Side-chain preferences of a nanobody designed against a DUF1330 protein

The target was a DUF1330 domain-containing protein from Rhodobacterales, with the sequence: MTATVIALVTLREDQQLALSEYLRVTEPLLKKAGGRVVKRFEINEVIVGHRPARSVVIVEYPDRAAVDSVFESPEYKGIIPVRDIAFADYHVSIVET

The starting nanobody, numbered sequentially along its chain, was: AVQLQASGGGFVQPGGSLRLSCAASGFVSGITQTGWFRQAPGKEREFVSYIRWSGGSTYYEDSVKGRFTISRDNSKNTVYLQMNSLRAEDTATYYCAALARDRSRGRYILYWGQGTQVTVSS

This is the structural model for those sequences.
């Protein structure tokens, strides 16, 4: 069963080097797991409430085990300190499909 | 720790060229990327470019793309920013920065060099 993930993220300014290192580590993990970015949005305007994020990324994986192979990996766990430097907010969830 | 020395700034006429250097010393084996930022008087510091030490991939701010080239000399632990077709709006203090793993603390640290002044004026 395909697993769909939504990422709600806000990048910090002046942290492009940390973002680069985060992507260097995580892009191969996503590819190896069969993950595919199907849509990316920038949130332009908030109509109601507070801004939930600056960006929304939707990723499809072949199944839930593929999602877990990324986020439970030693490589991902090792890059969390860099993620926290690069992003002011970083939220990833499985969505109903 | 990592120490960064930026150099190569100077005075140049519009349309001219300069090459900045960022020499790294200390615990350089942990460096993953080196990049350049700049700050004009009265403005916020802005990102210019970076290069990954592994693989050599590069990234440029749109306003400098096609005019600036970042490169690395592995044998000297030095990163260069070749700046061509310089404009008055490129006038700023340029800073190099490096992201490096700090093994003693088990995390990454962003190191900054001293600035080097670039002035583009007729």
């Amino acid at each position: 069963m395909t697993a769909t993930v939504i990422a709600l993220v806000t990048l910090r300014e002046d942290q492009q080097l940390a973002l680069s290192e985060y992507l260097r580590v995580t892009e191969p993990l996503l590819k190896k797991a069969g993950g595919r970015v199907v849509k990316r949005f920038e949130i332009n305007e908030v109509i109601v409430g507070h801004r939930p994020a600056r960006s929304v990324v939707i990723v499809e994986y072949p199944d839930r085990a593929a999602v877990d192979s990324v986020f439970e990996s030693p490589e991902y766990k090792g890059i969390i300190p860099v993620r926290d430097i690069a992003f002011a907010d970083y939220h990833v969830s499985i969505v109903e499909t | 720790a990592v120490q960064l020395q930026a150099s190569g700034g100077g005075f140049v006429q519009p349309g001219g060229s300069l090459r900045l250097s960022c020499a790294a010393s200390g615990f350089v084996s942990g460096i993953t990327q080196t990049g350049w930022f700049r700050q004009a008087p009265g403005k916020e510091r802005e990102f210019v470019s970076y290069i990954r030490w592994s693989g050599g991939s590069t990234y440029y701010e749109d306003s400098v793309k096609g005019r600036f080239t970042i490169s690395r000399d592995n044998s000297k632990n030095t990163v260069y920013l070749q700046m061509n077709s310089l404009r008055a709006e490129d006038t700023a203090t340029y800073y190099c920065a490096a992201l490096a793993r700090d093994r003693s603390r088990g995390r990454y640290i962003l190191y900054w060099g001293q600035g080097t002044q670039v002035t583009v004026s007729s």

All structures and binding outcomes described here were computed predictions, with no experimental measurements behind them.

The first candidate changed L to F at position 110, in the binder's CDR3 loop, and the predicted consequence for complex formation was a loss. L110 had rested against target L17, whereas the phenylalanine variant could not be placed reliably on the target. The larger ring may have been hard to accommodate among its neighbours in this sequence. The starting nanobody remained the working design.

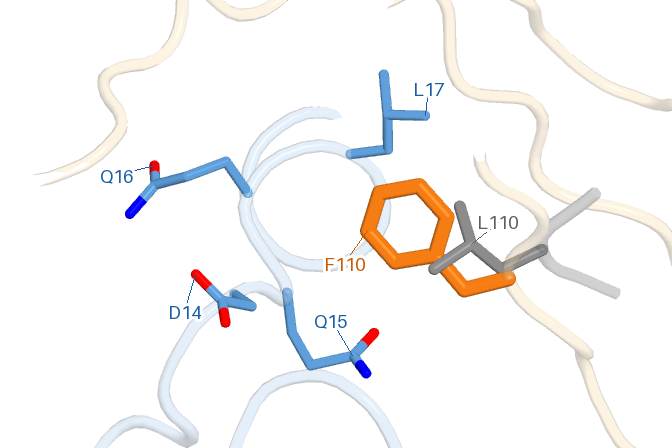
L to F at position 110 beside target D14, Q15, Q16 and L17, with the old side chain in gray, the new one in orange and target residues in blue. In every panel, a dashed line is a polar contact in that particular model; some don't hold up in repeat predictions, and the text doesn't count them.

For Q to V at position 33, in CDR1, there was reason to expect much stronger binding. The glutamine had contacted target L17, S20 and E21, hydrogen bonding to S20 and E21. Valine kept only the contact with L17, and binder Y108 also lost its hydrogen bond and packing with target E21. A compact nonpolar group beside the target leucine was apparently worth more than these hydrogen bonds, perhaps because polar groups must give up water to form them. This candidate became the working design.

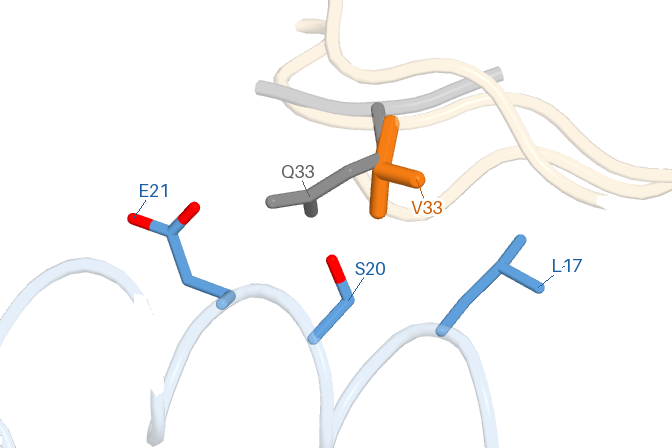
Q to V at position 33, with target L17, S20 and E21.

After mutation of T to V at position 32, also in CDR1, the binder was predicted to bind more tightly. Both residues lay against target E21, so the contacts alone did not explain the gain. Valine has nearly the shape of threonine, with a methyl in place of the hydroxyl, and may have been cheaper to bury where that hydroxyl made no hydrogen bond to the target. V32 was carried forward.

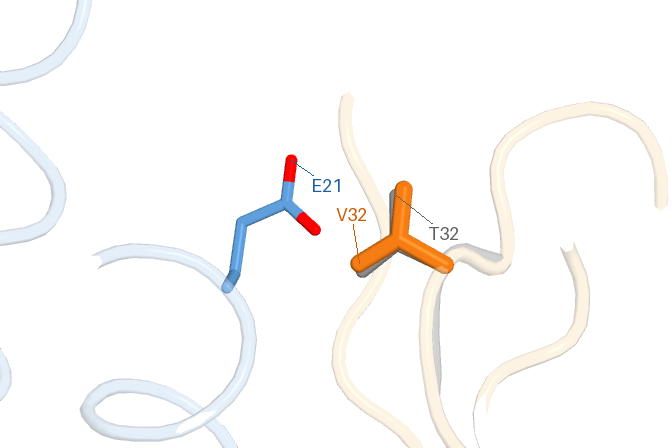
T to V at position 32, with target E21.

The next candidate combined R to Y at position 52, in CDR2, with I to G at position 109 and L to F at position 110, in CDR3. Against the working design, it was predicted to be a better binder. R52 had hydrogen bonded to the side chain and backbone of target S20 while lying against target R24. Tyrosine kept the bond to the S20 side chain and the R24 contact, and added hydrogen bonds to the side chain and backbone of target E21. It also removed a positive charge from beside the target arginine.

In CDR3, G109 grazed target I85, where isoleucine had made no lasting contact, and F110 reached target Q15 as well as L17. Elsewhere, binder F47 gained contact with target L17, binder L99 exchanged target L17 for V82, and binder Y108 gained target P81. F110 had been unfavorable on its own in the starting sequence, so either its new surroundings suited it or the other mutations outweighed its cost. The gain could not be assigned to any one mutation, and all three entered the working design.

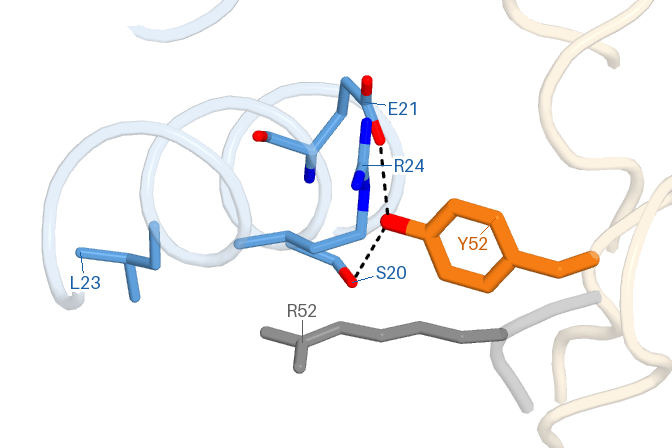
R to Y at position 52, with target S20, E21, L23 and R24.

For the variant with Y to K at position 52, the prediction came down to much weaker binding. The tyrosine had bonded to target S20 and E21 and leaned on R24, but with lysine no dependable arrangement of the complex emerged. Although lysine could in principle pair with E21, it lacked the ring and probably brought positive charge back toward R24. Y52 was retained.

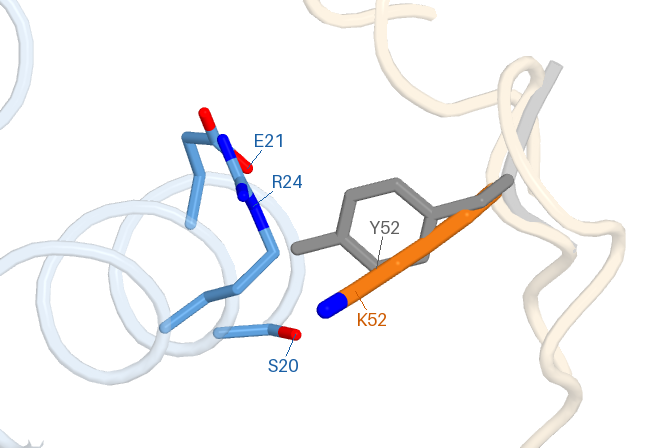
Y to K at position 52, overlaid on the working design's pose, with target S20, E21 and R24.

A CDR3 candidate changed Y to V at position 108, G to F at position 109 and F to Y at position 110, and the computed effect on complex formation was a large loss. The original residues had met target P81 and V82, I85, and Q15 and L17, respectively. The variant's position on the target was uncertain. Removing the ring at 108, crowding the glycine site and adding a hydroxyl at 110 were all plausible but inseparable causes, and none of the mutations was kept.

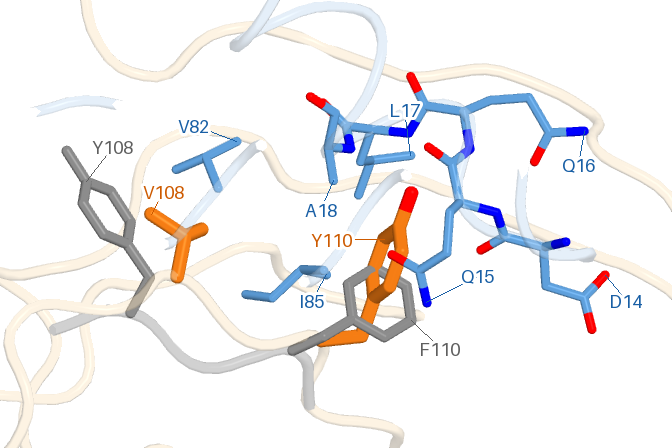
F to Y at position 110 and Y to V at position 108, overlaid on the working design's pose, with target D14 to A18, V82 and I85.

With F to A at position 110, there were grounds to expect far weaker binding. Phenylalanine had covered target Q15 and L17, and the alanine variant yielded no trustworthy complex. A lone methyl group could hardly span the same surface, which suggested that this position needed a substantial nonpolar side chain. The working design kept F110.

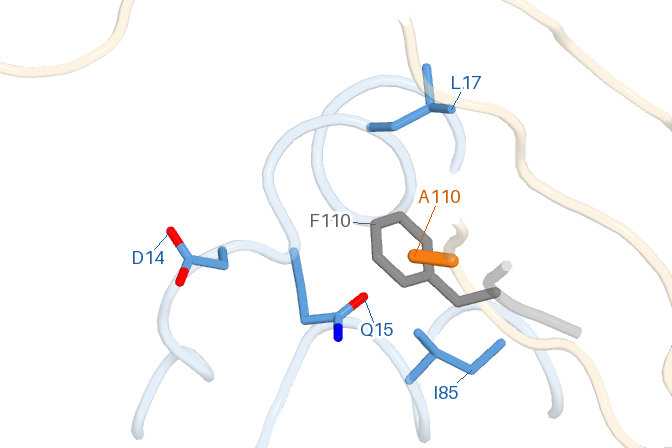
F to A at position 110, with target D14, Q15, L17 and I85.

After mutation of L to M at position 99, in CDR3, the binder was expected to bind much more loosely. Leucine had fitted against target A18, E21 and V82, while methionine left the binding mode unresolved. Since both are hydrophobic and similar in size, the branched shape and lower flexibility of leucine may have been what mattered. L99 stayed in place.

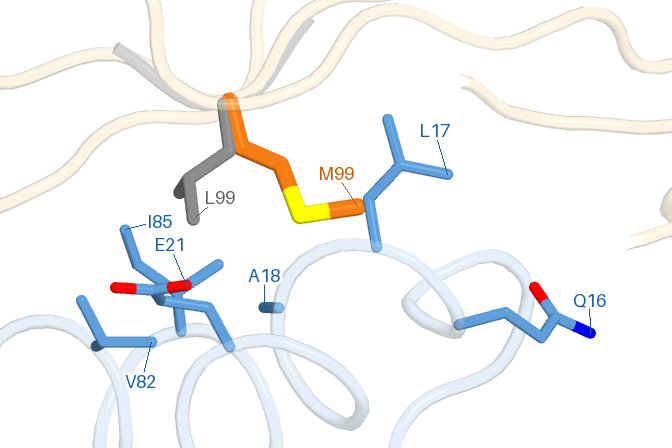
L to M at position 99, overlaid on the working design's pose, with target Q16, L17, A18, E21, V82 and I85.

Relative to the working design, A to E at position 97, in CDR3, was predicted to give a far poorer binder. Alanine had only brushed target L17, and glutamate pressed against it. Binder Y52 gained a hydrogen bond to the backbone of target S20, binder F110 reached target A18 and I85, and binder E44 no longer lay near the like-charged target E13. However, binder F47 lost target L17 and binder L99 lost target A18. The cost of holding a carboxylate against a leucine probably outweighed the added contacts, and the mutation was dropped.

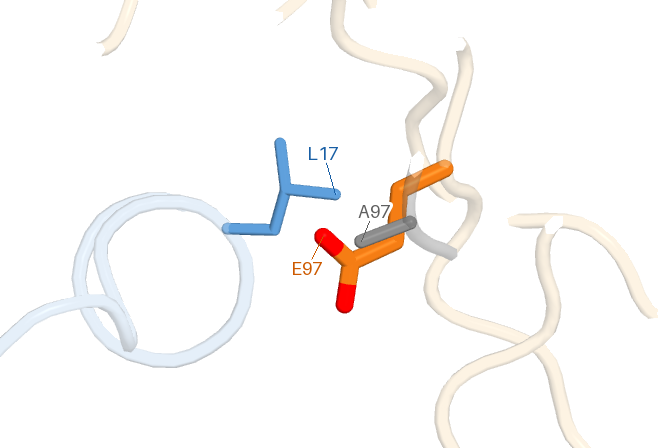
A to E at position 97, with target L17.

As for the variant with V to T at position 28, in CDR1, its modelled binding was much worse. Neither residue made a persistent contact with the target, so the interface offered no explanation, although an effect on loop conformation was possible. V28 was retained.

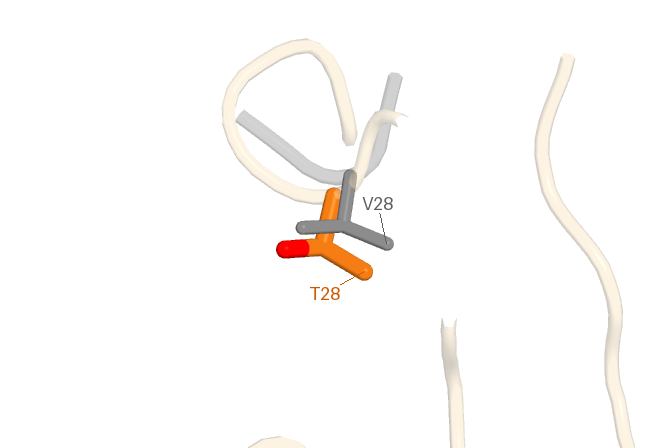
V to T at position 28, with no target residue near enough to be drawn.

Another candidate joined G to A at position 35 in CDR1, Y to T at position 50 in CDR2 and L to M at position 99, and the predicted result for complex formation was a heavy loss. G35 had lightly touched target L17, and Y50 had lain against target L17 and S20 while hydrogen bonding to the serine. No reliable complex was obtained. Threonine was probably too short to replace the tyrosine, but M99 had been very unfavorable alone, so the other mutations could not be judged. All three were discarded.

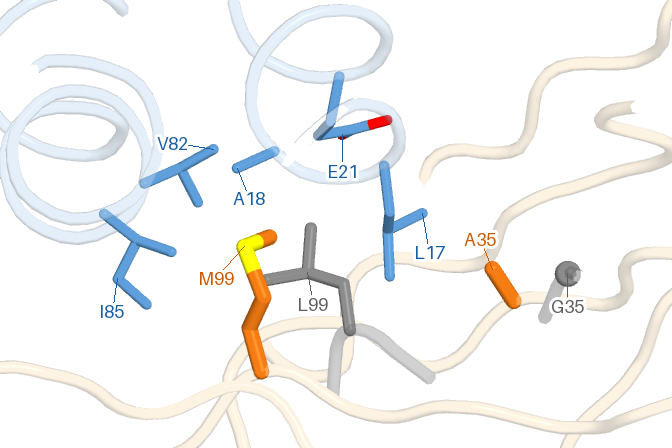
L to M at position 99 and G to A at position 35, with target L17, A18, E21, V82 and I85.

There was reason to expect that T to Y at position 34, in CDR1, made binding much weaker. Tyrosine, like threonine, only skimmed target L17, while binder F37 and F47 lost their packing against that leucine and binder Y108 lost target P81. The bulky ring appeared to disturb the surrounding interface while contributing little itself. T34 was kept.

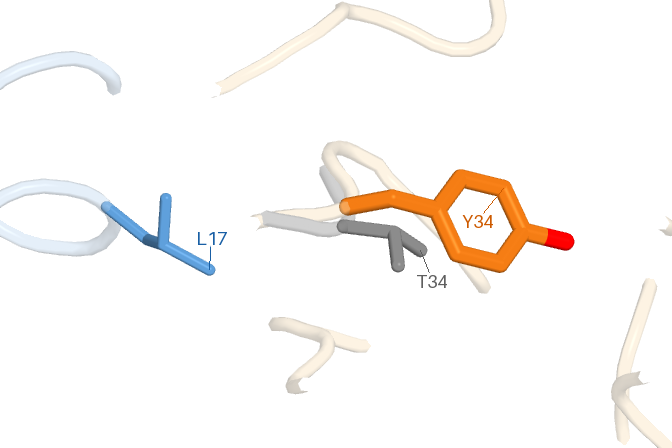
T to Y at position 34, with target L17.

Following mutation of A to I at position 98, in CDR3, the binder was predicted to hold the target far more loosely. Contact with target L17 stayed marginal despite the larger side chain, and binder F47 and L99 lost target L17 and A18, respectively. As at position 34, extra volume seemed to displace useful neighbours, and the working design was unchanged.

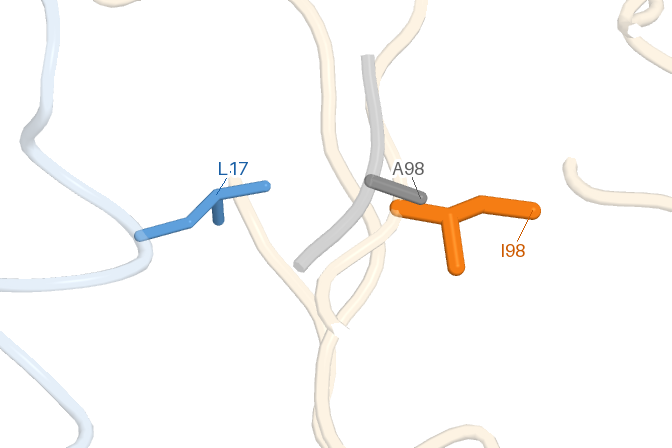
A to I at position 98, with target L17.

Compared with the working design, V to M at position 33 was predicted to leave a much poorer binder. Valine had sat against target L17, but the methionine variant had no well-defined placement. Together with the earlier glutamine, this suggested that the site preferred a short, branched side chain to a long, flexible one, whether polar or not. V33 remained.

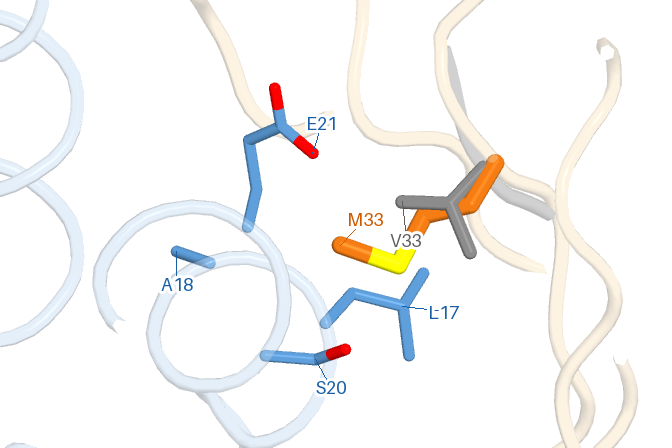
V to M at position 33, overlaid on the working design's pose, with target L17, A18, S20 and E21.

For the variant with Y to F at position 108, the upshot was far worse predicted binding. The ring still met target P81 and V82, and the only contact lost was between binder F47 and target L17. The tyrosine hydroxyl had no hydrogen bond to the target in the working design, so the contacts did not account well for so large an effect. It may have helped to organize the binder itself, and Y108 was retained.

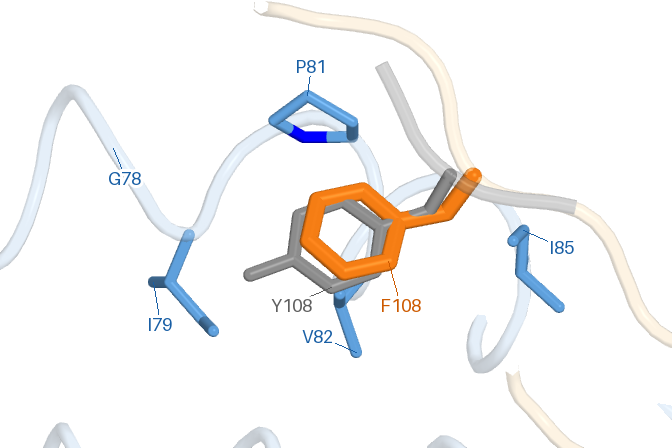
Y to F at position 108, with target G78, I79, P81, V82 and I85.

When V to T at position 28 and G to S at position 30, both in CDR1, accompanied F to D at position 110, the computed consequence for complex formation was a large loss. Neither CDR1 residue had steadily touched the target, whereas F110 had lain over target Q15 and L17. The variant could not be positioned with confidence. Aspartate was plausibly a poor partner for the leucine, but T28 had already been very unfavorable alone. The candidate was set aside.

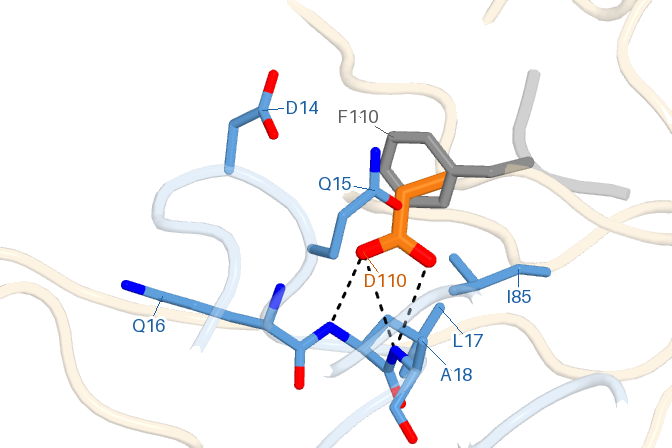
F to D at position 110, with target D14 to A18 and I85.

With L to Y at position 99, Y to F at position 108 and G to A at position 109, there was cause to expect much weaker binding. The original residues had together contacted target A18, E21, P81, V82 and, faintly, I85, and the variant gave no credible binding geometry. Tyrosine may have been too large for the leucine site, although F108 had caused a large predicted loss by itself. None of these mutations was adopted.

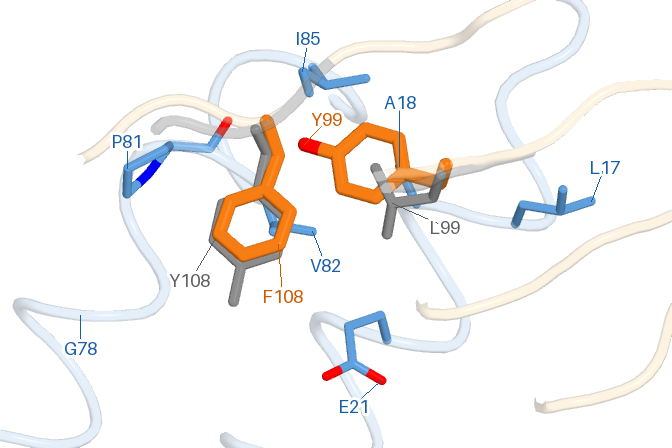
L to Y at position 99 and Y to F at position 108, overlaid on the working design's pose, with target L17, A18, E21, G78, P81, V82 and I85.

After mutation of Y to R at position 52, R to V at position 101 in CDR3 and F to D at position 110, the binder was expected to bind far more loosely. Its pose on the target shifted. R52 replaced the tyrosine's hydrogen bonds with a salt bridge to target E21, but sat near the positive charge of target R24. V101 grazed target P81, V82 and I85, where arginine had made no stable contact. D110 still lay against target Q15 and L17, with a backbone hydrogen bond to Q15 and hydrogen bonds to the backbone of target Q16, L17 and A18.

In the shifted complex, binder Y50 gained packing and a hydrogen bond with target E21, binder V32 lost that glutamate, binder F37 traded target D14 for Q16, and binder E44 left the vicinity of target E13. The new polar interactions apparently did not repay the loss of the aromatic rings and the repulsion at R24, although the mutations' separate effects were unresolved. The working design stood.

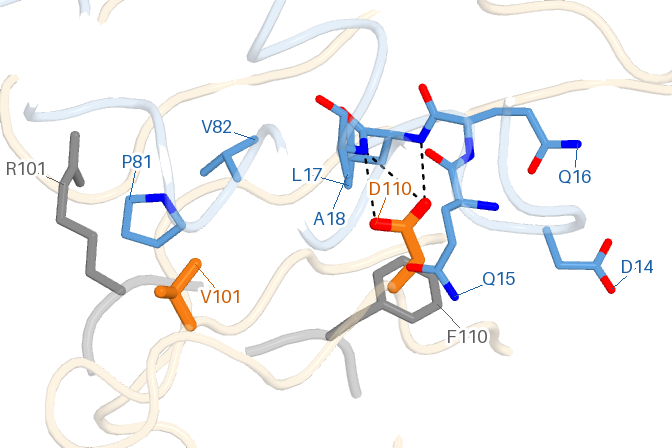
F to D at position 110 and R to V at position 101, with target D14 to A18, P81 and V82.

The best design overall was therefore the fourth candidate, which carried V32, V33, Y52, G109 and F110. Its interface was modelled with confidence, and it was predicted to bind far better than the starting nanobody.

Its sequence was: AVQLQASGGGFVQPGGSLRLSCAASGFVSGIVVTGWFRQAPGKEREFVSYIYWSGGSTYYEDSVKGRFTISRDNSKNTVYLQMNSLRAEDTATYYCAALARDRSRGRYGFYWGQGTQVTVSS

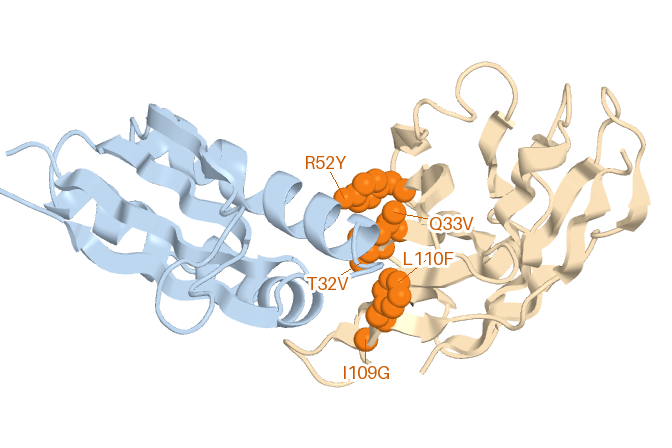
The whole final complex, with the target in pale blue, the binder in pale orange and the side chains that differ from the start as orange spheres.

Taken together, the predictions favored a binder that surrounded the helical target residue L17 with closely fitted nonpolar and aromatic groups: a short, branched valine at 33, the framework phenylalanines at 37 and 47, tyrosine at 50 and a large hydrophobic residue at 110. Framework R45 and W112 joined F37 against target D14. Along target S20, E21 and R24, the preferred design used neutral tyrosines at 50 and 52 to combine packing with hydrogen bonding, and valine at 32 against E21. Leucine at 99 bridged target A18 and E21 to V82, and tyrosine at 108, hydroxyl included, covered target P81 and V82. Glycine at 109 belonged to this arrangement but was never tested alone.

The predictions disfavored positive charge at binder position 52 near target R24, a carboxylate against target L17, added bulk at 34 or 98, methionine in place of the branched residues at 33 or 99, and truncation at 110. Even conservative mutations at 28 and 108 were poorly tolerated, for reasons the contacts left unclear. On this surface, the modelled binding appeared to depend more on side-chain fit than on additional polar contacts.